# Mutating a nanobody against a RelE/ParE family toxin

The target is a RelE/ParE family toxin from a type II toxin-antitoxin system of Xanthomonadaceae. The binder, a 123-residue nanobody, sits against a largely helical site that mixes charged and hydrophobic side chains.

Target sequence: MIIGKAQEKELAAFPKSIRNQFLRSLEMVEVGLVPALEHEKLKAAGKGVIELKIKGSPAYRCMYVIRKNGDVVVLHSTRKTTEGQDRKLVGTTSERLKQLGPDR

Starting nanobody sequence: EVQLLESGGGEVQPGGSLRLSCAASGFISGFYFSSWYRQAPGKQREWVSVIGRRVLKLYAESVKGRFTISRDNAKNTLYLQMSSLRAEDTAVYYCAKSADGRLTIDEGDNAYWGQGTLVTVKP

The two are predicted to dock like this:
Amino acid sequence: MIIGKAQEKELAAFPKSIRNQFLRSLEMVEVGLVPALEHEKLKAAGKGVIELKIKGSPAYRCMYVIRKNGDVVVLHSTRKTTEGQDRKLVGTTSERLKQLGPDR
Amino acid sequence: EVQLLESGGGEVQPGGSLRLSCAASGFISGFYFSSWYRQAPGKQREWVSVIGRRVLKLYAESVKGRFTISRDNAKNTLYLQMSSLRAEDTAVYYCAKSADGRLTIDEGDNAYWGQGTLVTVKP
Repeated sequence: MIIGKAQEKELAAFPKSIRNQFLRSLEMVEVGLVPALEHEKLKAAGKGVIELKIKGSPAYRCMYVIRKNGDVVVLHSTRKTTEGQDRKLVGTTSERLKQLGPDR
Repeated sequence: EVQLLESGGGEVQPGGSLRLSCAASGFISGFYFSSWYRQAPGKQREWVSVIGRRVLKLYAESVKGRFTISRDNAKNTLYLQMSSLRAEDTAVYYCAKSADGRLTIDEGDNAYWGQGTLVTVKP
């Protein structure tokens, strides 16, 4: 599992219980299991991007991709508010996906 | 070369406790998962538990609530604390480690295996 410096900082800003729920689901994916958290494809951010969801007030999101070599790469994690977050969330995720380069 | 060595097996009464250790030596590149498996006499080897790099701990249903997997990264040692032991827990216990990449709980996805340590729960 690959979590870059920026992505570690984003997760570290969450309450510990929220961060641990995301990490648990990501590690389940790493062992070939379905993540425990609610999830769905985030096609707007790019091919293969999956969004992990924690509902509530505030709500939280964590986006990842699985590369062809099997790496689970965390792209972006953020607190979600009621407005405007979806475009910024998608844009940041898409940009970081492009920074990984071609999937081989 | 990576070598795994299990220890801590032995004979114990039902309801008793044991702690298994798995010491790793050598260089491990891209470590992701550490697991315990067991093989009872005349049976196929079965998965017991897995510990992830961060927070993940999973257990087979038959041992859930009785066994605890843990790790000491400073000592490169994997542990399995076993309590409330039963006769059906009698087996050779193996530790295993992945090399890298994505892995399932399938034993075929492990790159390194120990030689095993025998746990006998006497009637």

All structures and binding outcomes here are computed rather than measured.

At the start, the nanobody's CDR2 residues R53, R54, V55 and L56 hydrogen-bond through their backbone to target E27. This loop also packs against target N20, L23, R24, M28 and V31. F33 in CDR1 rests on target E30, while R102 and L103 in CDR3 meet target G70 and V31, respectively. This design is the first running best, and every mutation is in the nanobody.

## Trial 1: F33->L and R53->K

Can the variant with F33->L and R53->K out-bind the running best?

No, it is predicted to fall far short. Beforehand, F33 lies against target E30 and the R53 backbone bonds to target E27. Afterwards, the nanobody has no reliable placement. Both swaps look conservative, but they remove an aromatic ring and a guanidinium group, and either loss could matter.

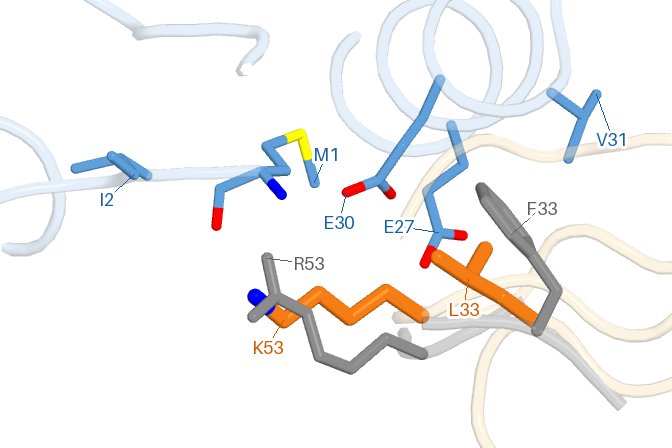
R53->K and F33->L are laid onto the earlier pose near target E27, E30 and V31, with old side chains gray, new ones orange and target residues blue. In every panel, a dashed line is a polar contact in that particular model; some don't hold up in repeat predictions, and the text doesn't count them.

## Trial 2: R53->Q and L58->A

What impact do R53->Q and L58->A have on binding strength?

Predicted binding strength drops sharply. In CDR2, glutamine removes a positive charge beside target E27, and alanine shortens a leucine that only grazes target R24 and L33. The variant's pose is too uncertain to read, and the two effects cannot be separated.

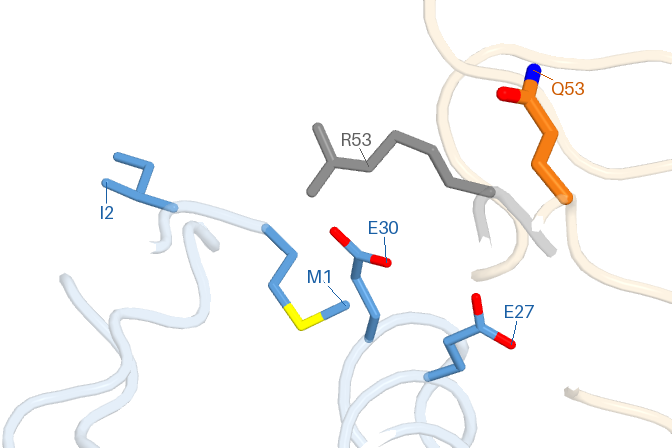
R53->Q is shown with target M1, I2, E27 and E30.

## Trial 3: Y32->E and L103->V

Should Y32->E and L103->V go into an affinity-maturation round?

No; together they seem to undermine predicted binding severely. Y32 in CDR1 has no consistent target contact, whereas L103 shares a backbone-to-backbone hydrogen bond with target V31. No dependable pose emerges for the variant. Valine's branching near the backbone might disturb CDR3, or the new charge might unsettle CDR1.

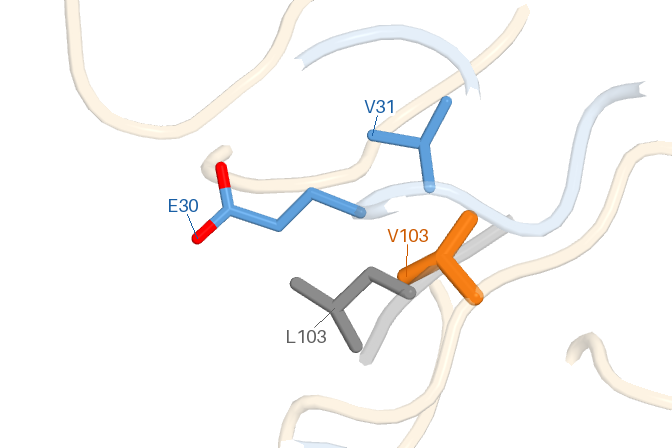
L103->V is shown beside target E30 and V31.

## Trial 4: F33->L and V55->H

Are F33->L and V55->H a help, a hindrance, or neither?

A major hindrance to modelled binding, leaving no trustworthy pose. In the running best, F33 touches target E30, and V55 nestles among target N20, L23 and R24. A larger, more polar histidine may fit that space poorly, though F33->L could also be responsible.

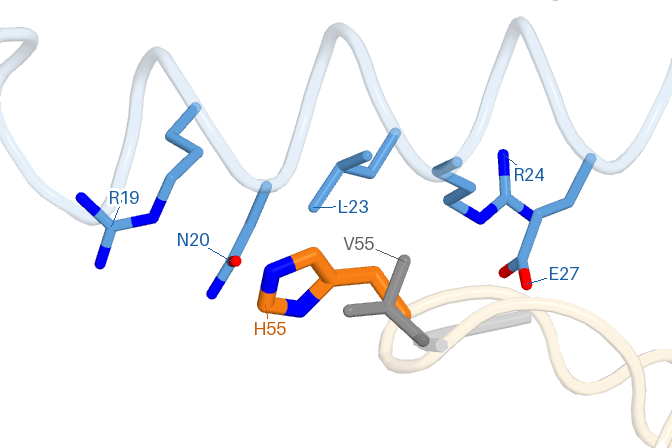
V55->H is overlaid on the earlier pose near target N20, L23, R24 and E27.

## Trial 5: T104->F

With T104->F, would the nanobody hold the target more firmly?

No, far less firmly, according to the prediction. T104 in CDR3 only brushes target V31, yet with phenylalanine there the nanobody cannot be placed with confidence. Because this mutation comes alone, it suggests that the loop or the interface edge cannot accommodate a bulky ring here.

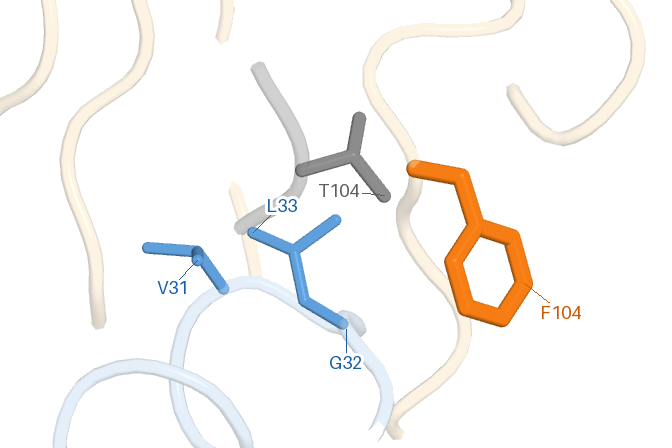
T104->F is shown with target V31, G32 and L33.

## Trial 6: I28->T, R54->I and L103->G

Which word fits binding with I28->T, R54->I and L103->G: stronger or weaker?

Stronger, as computed, and all three mutations enter the running best. I54 gives up arginine's salt bridge to target E8 but keeps the packing against target L23 and E27 and the backbone bond to E27. G103 loses the hydrogen bond to target V31, and position 28 in CDR1 has no lasting contact either way.

These contacts do not explain the gain, though they suggest that the E8 salt bridge is dispensable.

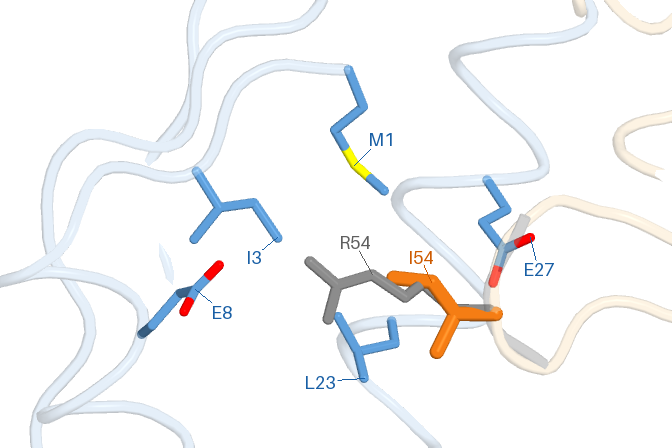
R54->I is shown among target M1, I3, E8, L23 and E27.

## Trial 7: R53->Q and G103->L

Can a variant carrying R53->Q and G103->L out-bind the running best?

No, its predicted binding falls far short, and its pose is unresolved. In the running best, R53 now forms a salt bridge with target E30 as well as its backbone bond to target E27, while G103 skims target V31. Neutral glutamine cannot form that bridge. This is one possible cause, but leucine's contribution is not isolated here.

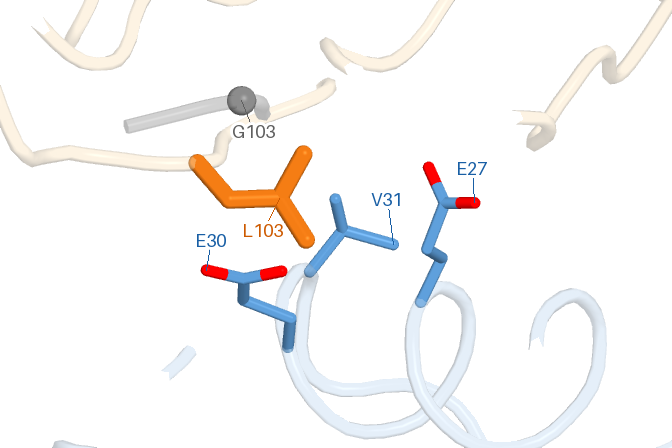
G103->L is superimposed on the earlier pose beside target E27, E30 and V31.

## Trial 8: R53->V

How does R53->V alone affect binding strength?

Computed binding strength decreases greatly, and no convincing pose remains to replace R53's contacts with target E27 and E30. Designs with lysine, glutamine and valine here have all fared badly, although only valine is tested alone. Arginine's combination of reach, charge and hydrogen bonding may suit this acidic patch.

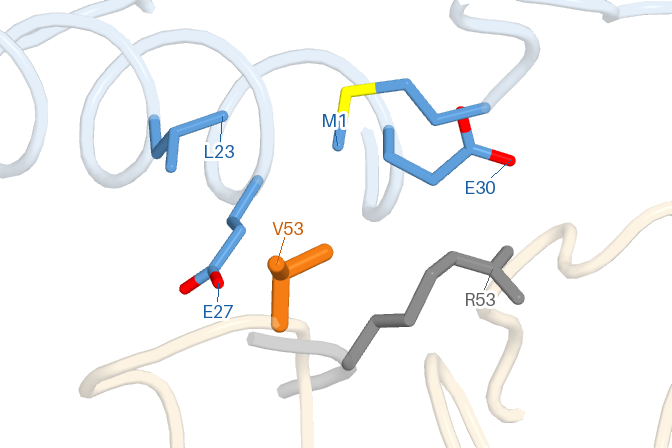
R53->V is shown with target M1, L23, E27 and E30.

## Trial 9: I54->F and T104->S

Do I54->F and T104->S belong in an affinity-maturation round?

Yes; they seem to boost predicted binding, and both join the running best. F54 retains isoleucine's contacts with target L23 and E27 and also reaches target M1 and I3. S104, like threonine, makes only glancing contact with target V31. Elsewhere, nanobody L56 gains packing against target R24, and nanobody R102 gains a salt bridge with target D71.

Wider coverage of a hydrophobic patch by the ring is a plausible reason, but the result belongs to the pair.

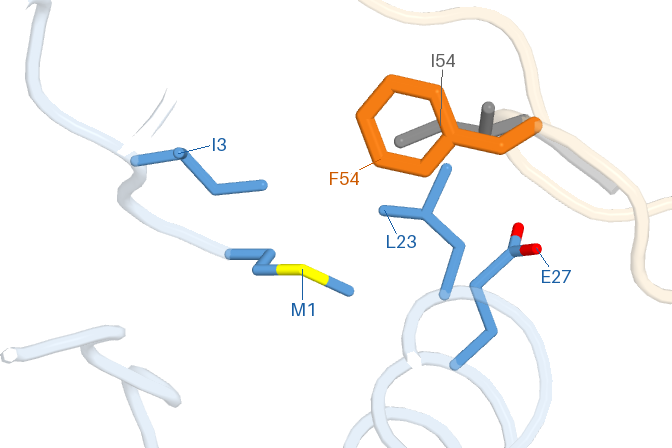
I54->F is shown with target M1, I3, L23 and E27.

## Trial 10: F54->L

What is the verdict on F54->L: a help, a hindrance, or neither?

A hindrance to predicted binding, so F54 stays. Leucine keeps the backbone bond and packing with target E27 but loses target M1, I3 and L23. Nearby, nanobody V55 loses its packing with target N20, as does L56 with target R24. Hydrophobicity alone appears insufficient at position 54, where the broad ring probably spans a patch that smaller side chains cannot.

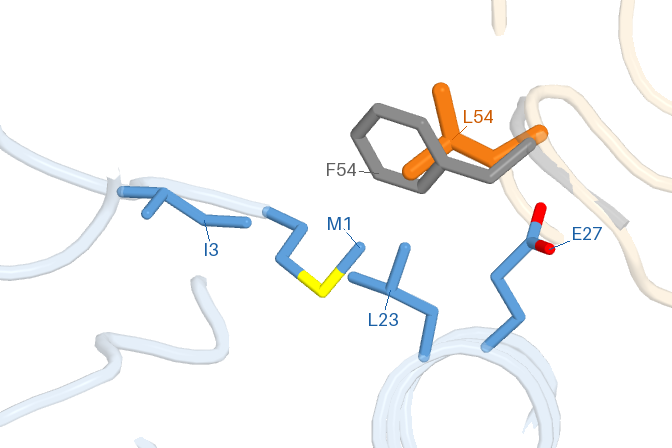
F54->L is shown with target M1, I3, L23 and E27.

## Trial 11: G52->K, V55->G and L58->R

Would G52->K, V55->G and L58->R give the nanobody a firmer hold?

No, its expected hold is much looser, with no reliable pose. These CDR2 mutations put a long side chain where glycine lightly meets target E27, remove valine's packing against target N20, L23 and R24, and bring a positive charge near target R24. Crowding, lost packing and repulsion could each contribute.

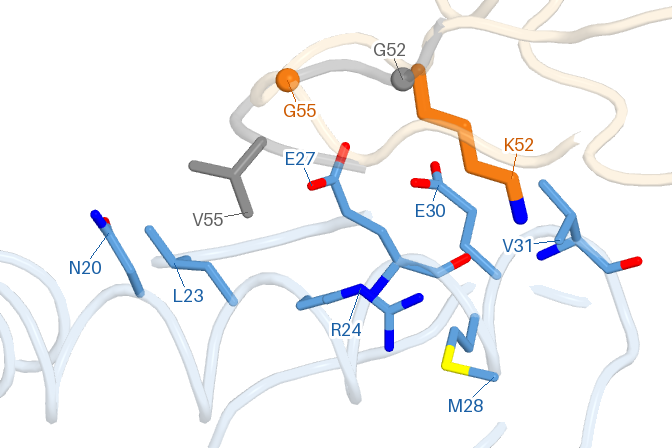
V55->G and G52->K are laid onto the earlier pose near target N20, L23, R24, E27 and E30.

## Trial 12: G52->K

Is binding stronger or weaker with G52->K by itself?

Much weaker in the prediction. Lysine might seem a good partner for target E27, which G52 only just reaches, yet the variant finds no clear placement. Glycine's small size or backbone freedom may be what lets CDR2 take its shape around E27.

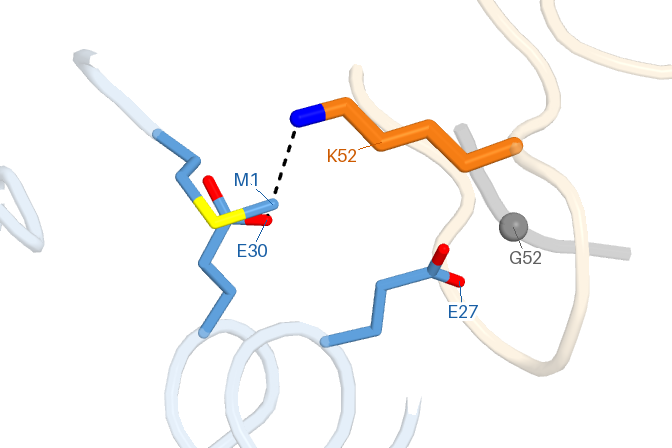
G52->K is shown near target M1, E27 and E30.

## Trial 13: G103->L

Can the G103->L variant out-bind the running best?

Yes, it is predicted to, and it becomes the running best. Glycine hardly engages target E30 and V31, whereas leucine packs against target E27, E30 and V31 and makes a backbone hydrogen bond to E30. Target E30 in turn loses its packing with nanobody F33 and its salt bridge with nanobody R53.

The new contacts apparently outweigh those losses, so the salt bridge is unlikely to be R53's whole value. The result also points to R53->Q as the problem in trial 7, and hints that trial 6 improves despite L103->G, although the surrounding sequences differ.

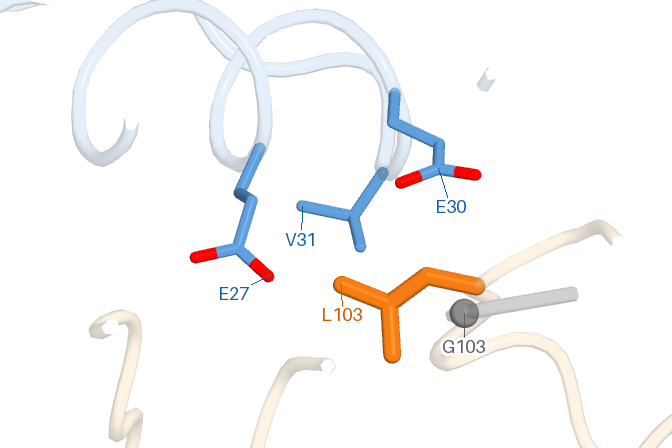
G103->L is shown with target E27, E30 and V31.

## Trial 14: V55->L and R102->I

What do V55->L and R102->I do to binding strength?

Modelled binding strength falls steeply, and the pose becomes uncertain. R102 hydrogen-bonds to the backbone of target N69 and forms a salt bridge with target D71, and an isoleucine side chain can do neither. Leucine may also crowd valine's space among target N20, L23 and R24. Either change could account for the drop.

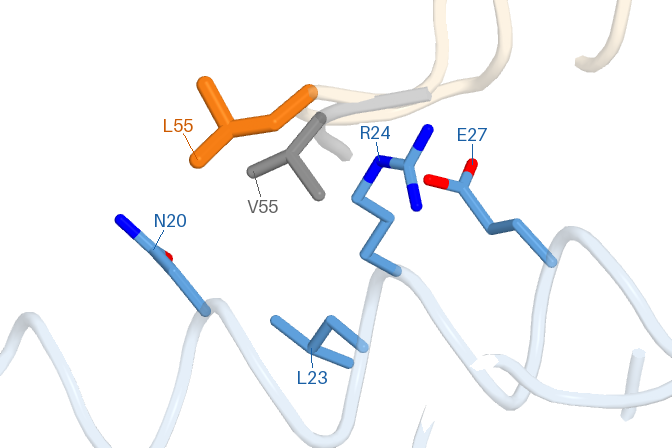
V55->L is overlaid on the earlier pose near target N20, L23, R24 and E27.

## Trial 15: L58->E and L103->G

Should L58->E and L103->G be taken into affinity maturation?

No; they seem to weaken predicted binding greatly. E58 packs against target M28 and L33, more contact than leucine makes, but G103 gives up the packing and hydrogen bond around target E30. Nanobody R102 loses its salt bridge to target D71, and L56 trades target R24 for V31.

Nanobody F33 regains target E30, and I105 adds a backbone bond to target V31. These additions apparently cannot offset the losses at positions 102 and 103, and partly burying a glutamate may carry its own cost.

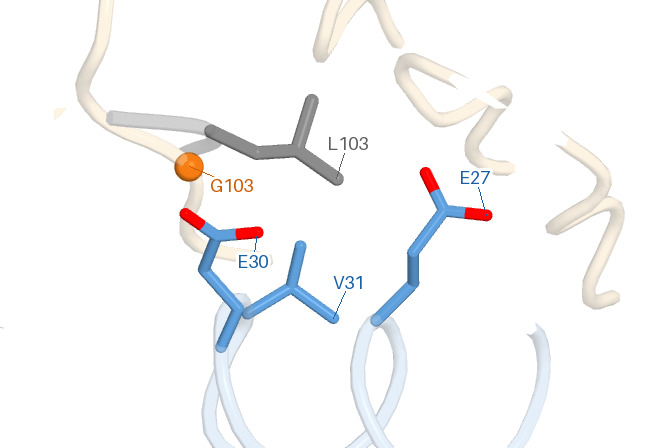
L103->G is shown with target E27, E30 and V31.

## Trial 16: F54->I, L103->G and D109->S

Are F54->I, L103->G and D109->S a help, a hindrance, or neither?

A large hindrance to computed binding. I54 keeps target L23 and E27 but misses M1 and I3, G103 merely brushes target V31, and nanobody V55 loses target N20. Position 109 in CDR3 has no persistent contact before or after.

Nanobody F33 gains packing with target E30 and V31, and R53 recovers its salt bridge to E30, without rescuing the variant. Trials 10 and 13 suggest that lost packing at positions 54 and 103 is the main cause.

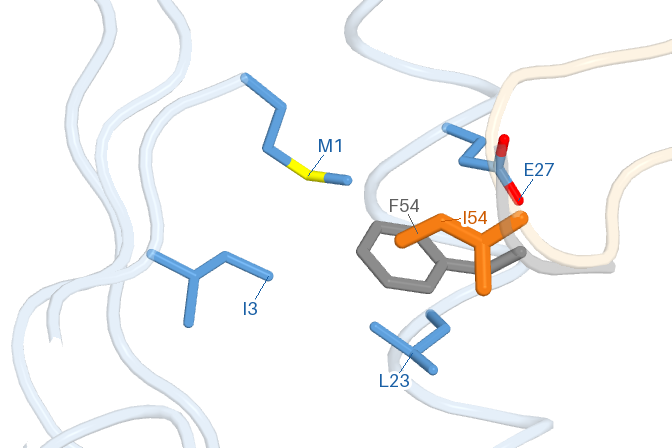
F54->I is shown with target M1, I3, L23 and E27.

## The resulting design

The overall best is the trial 13 design. It differs from the start by I28->T, R54->F and T104->S, with position 103 back at leucine. Its predicted binding is far better than the start's, and its interface is modelled with moderate confidence.

Final nanobody sequence: EVQLLESGGGEVQPGGSLRLSCAASGFTSGFYFSSWYRQAPGKQREWVSVIGRFVLKLYAESVKGRFTISRDNAKNTLYLQMSSLRAEDTAVYYCAKSADGRLSIDEGDNAYWGQGTLVTVKP

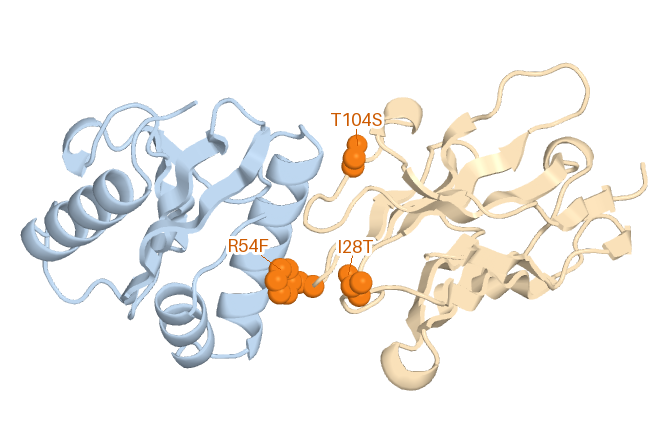
The whole final complex is shown with the target pale blue, the nanobody pale orange and the side chains that differ from the start as orange spheres.

## What does this target want from a binder?

The predictions favor a CDR2 whose backbone at positions 53 to 56 hydrogen-bonds to target E27, with hydrophobic side chains around it. An aromatic F54 covers target M1, I3 and L23, a compact V55 sits among target N20, L23 and R24, and L56 lies against target R24 and M28. In CDR3, they favor leucine at 103 against target E27, E30 and V31, with I105 also on V31 and a positively charged R102 reaching target N69 and D71.

Single mutations support keeping G52, R53, F54 and L103. The case for V55, L58 and R102 is less direct because they change only alongside other positions, and L56 and I105 are never varied.

The predictions argue against lysine at 52, replacing arginine at 53, shrinking the ring at 54 to an aliphatic side chain, stripping 103 to glycine, or putting a bulky ring at 104. Salt bridges to target E8 and E30 appear expendable, while lightly contacting nanobody positions such as 52 and 104 seem best kept small.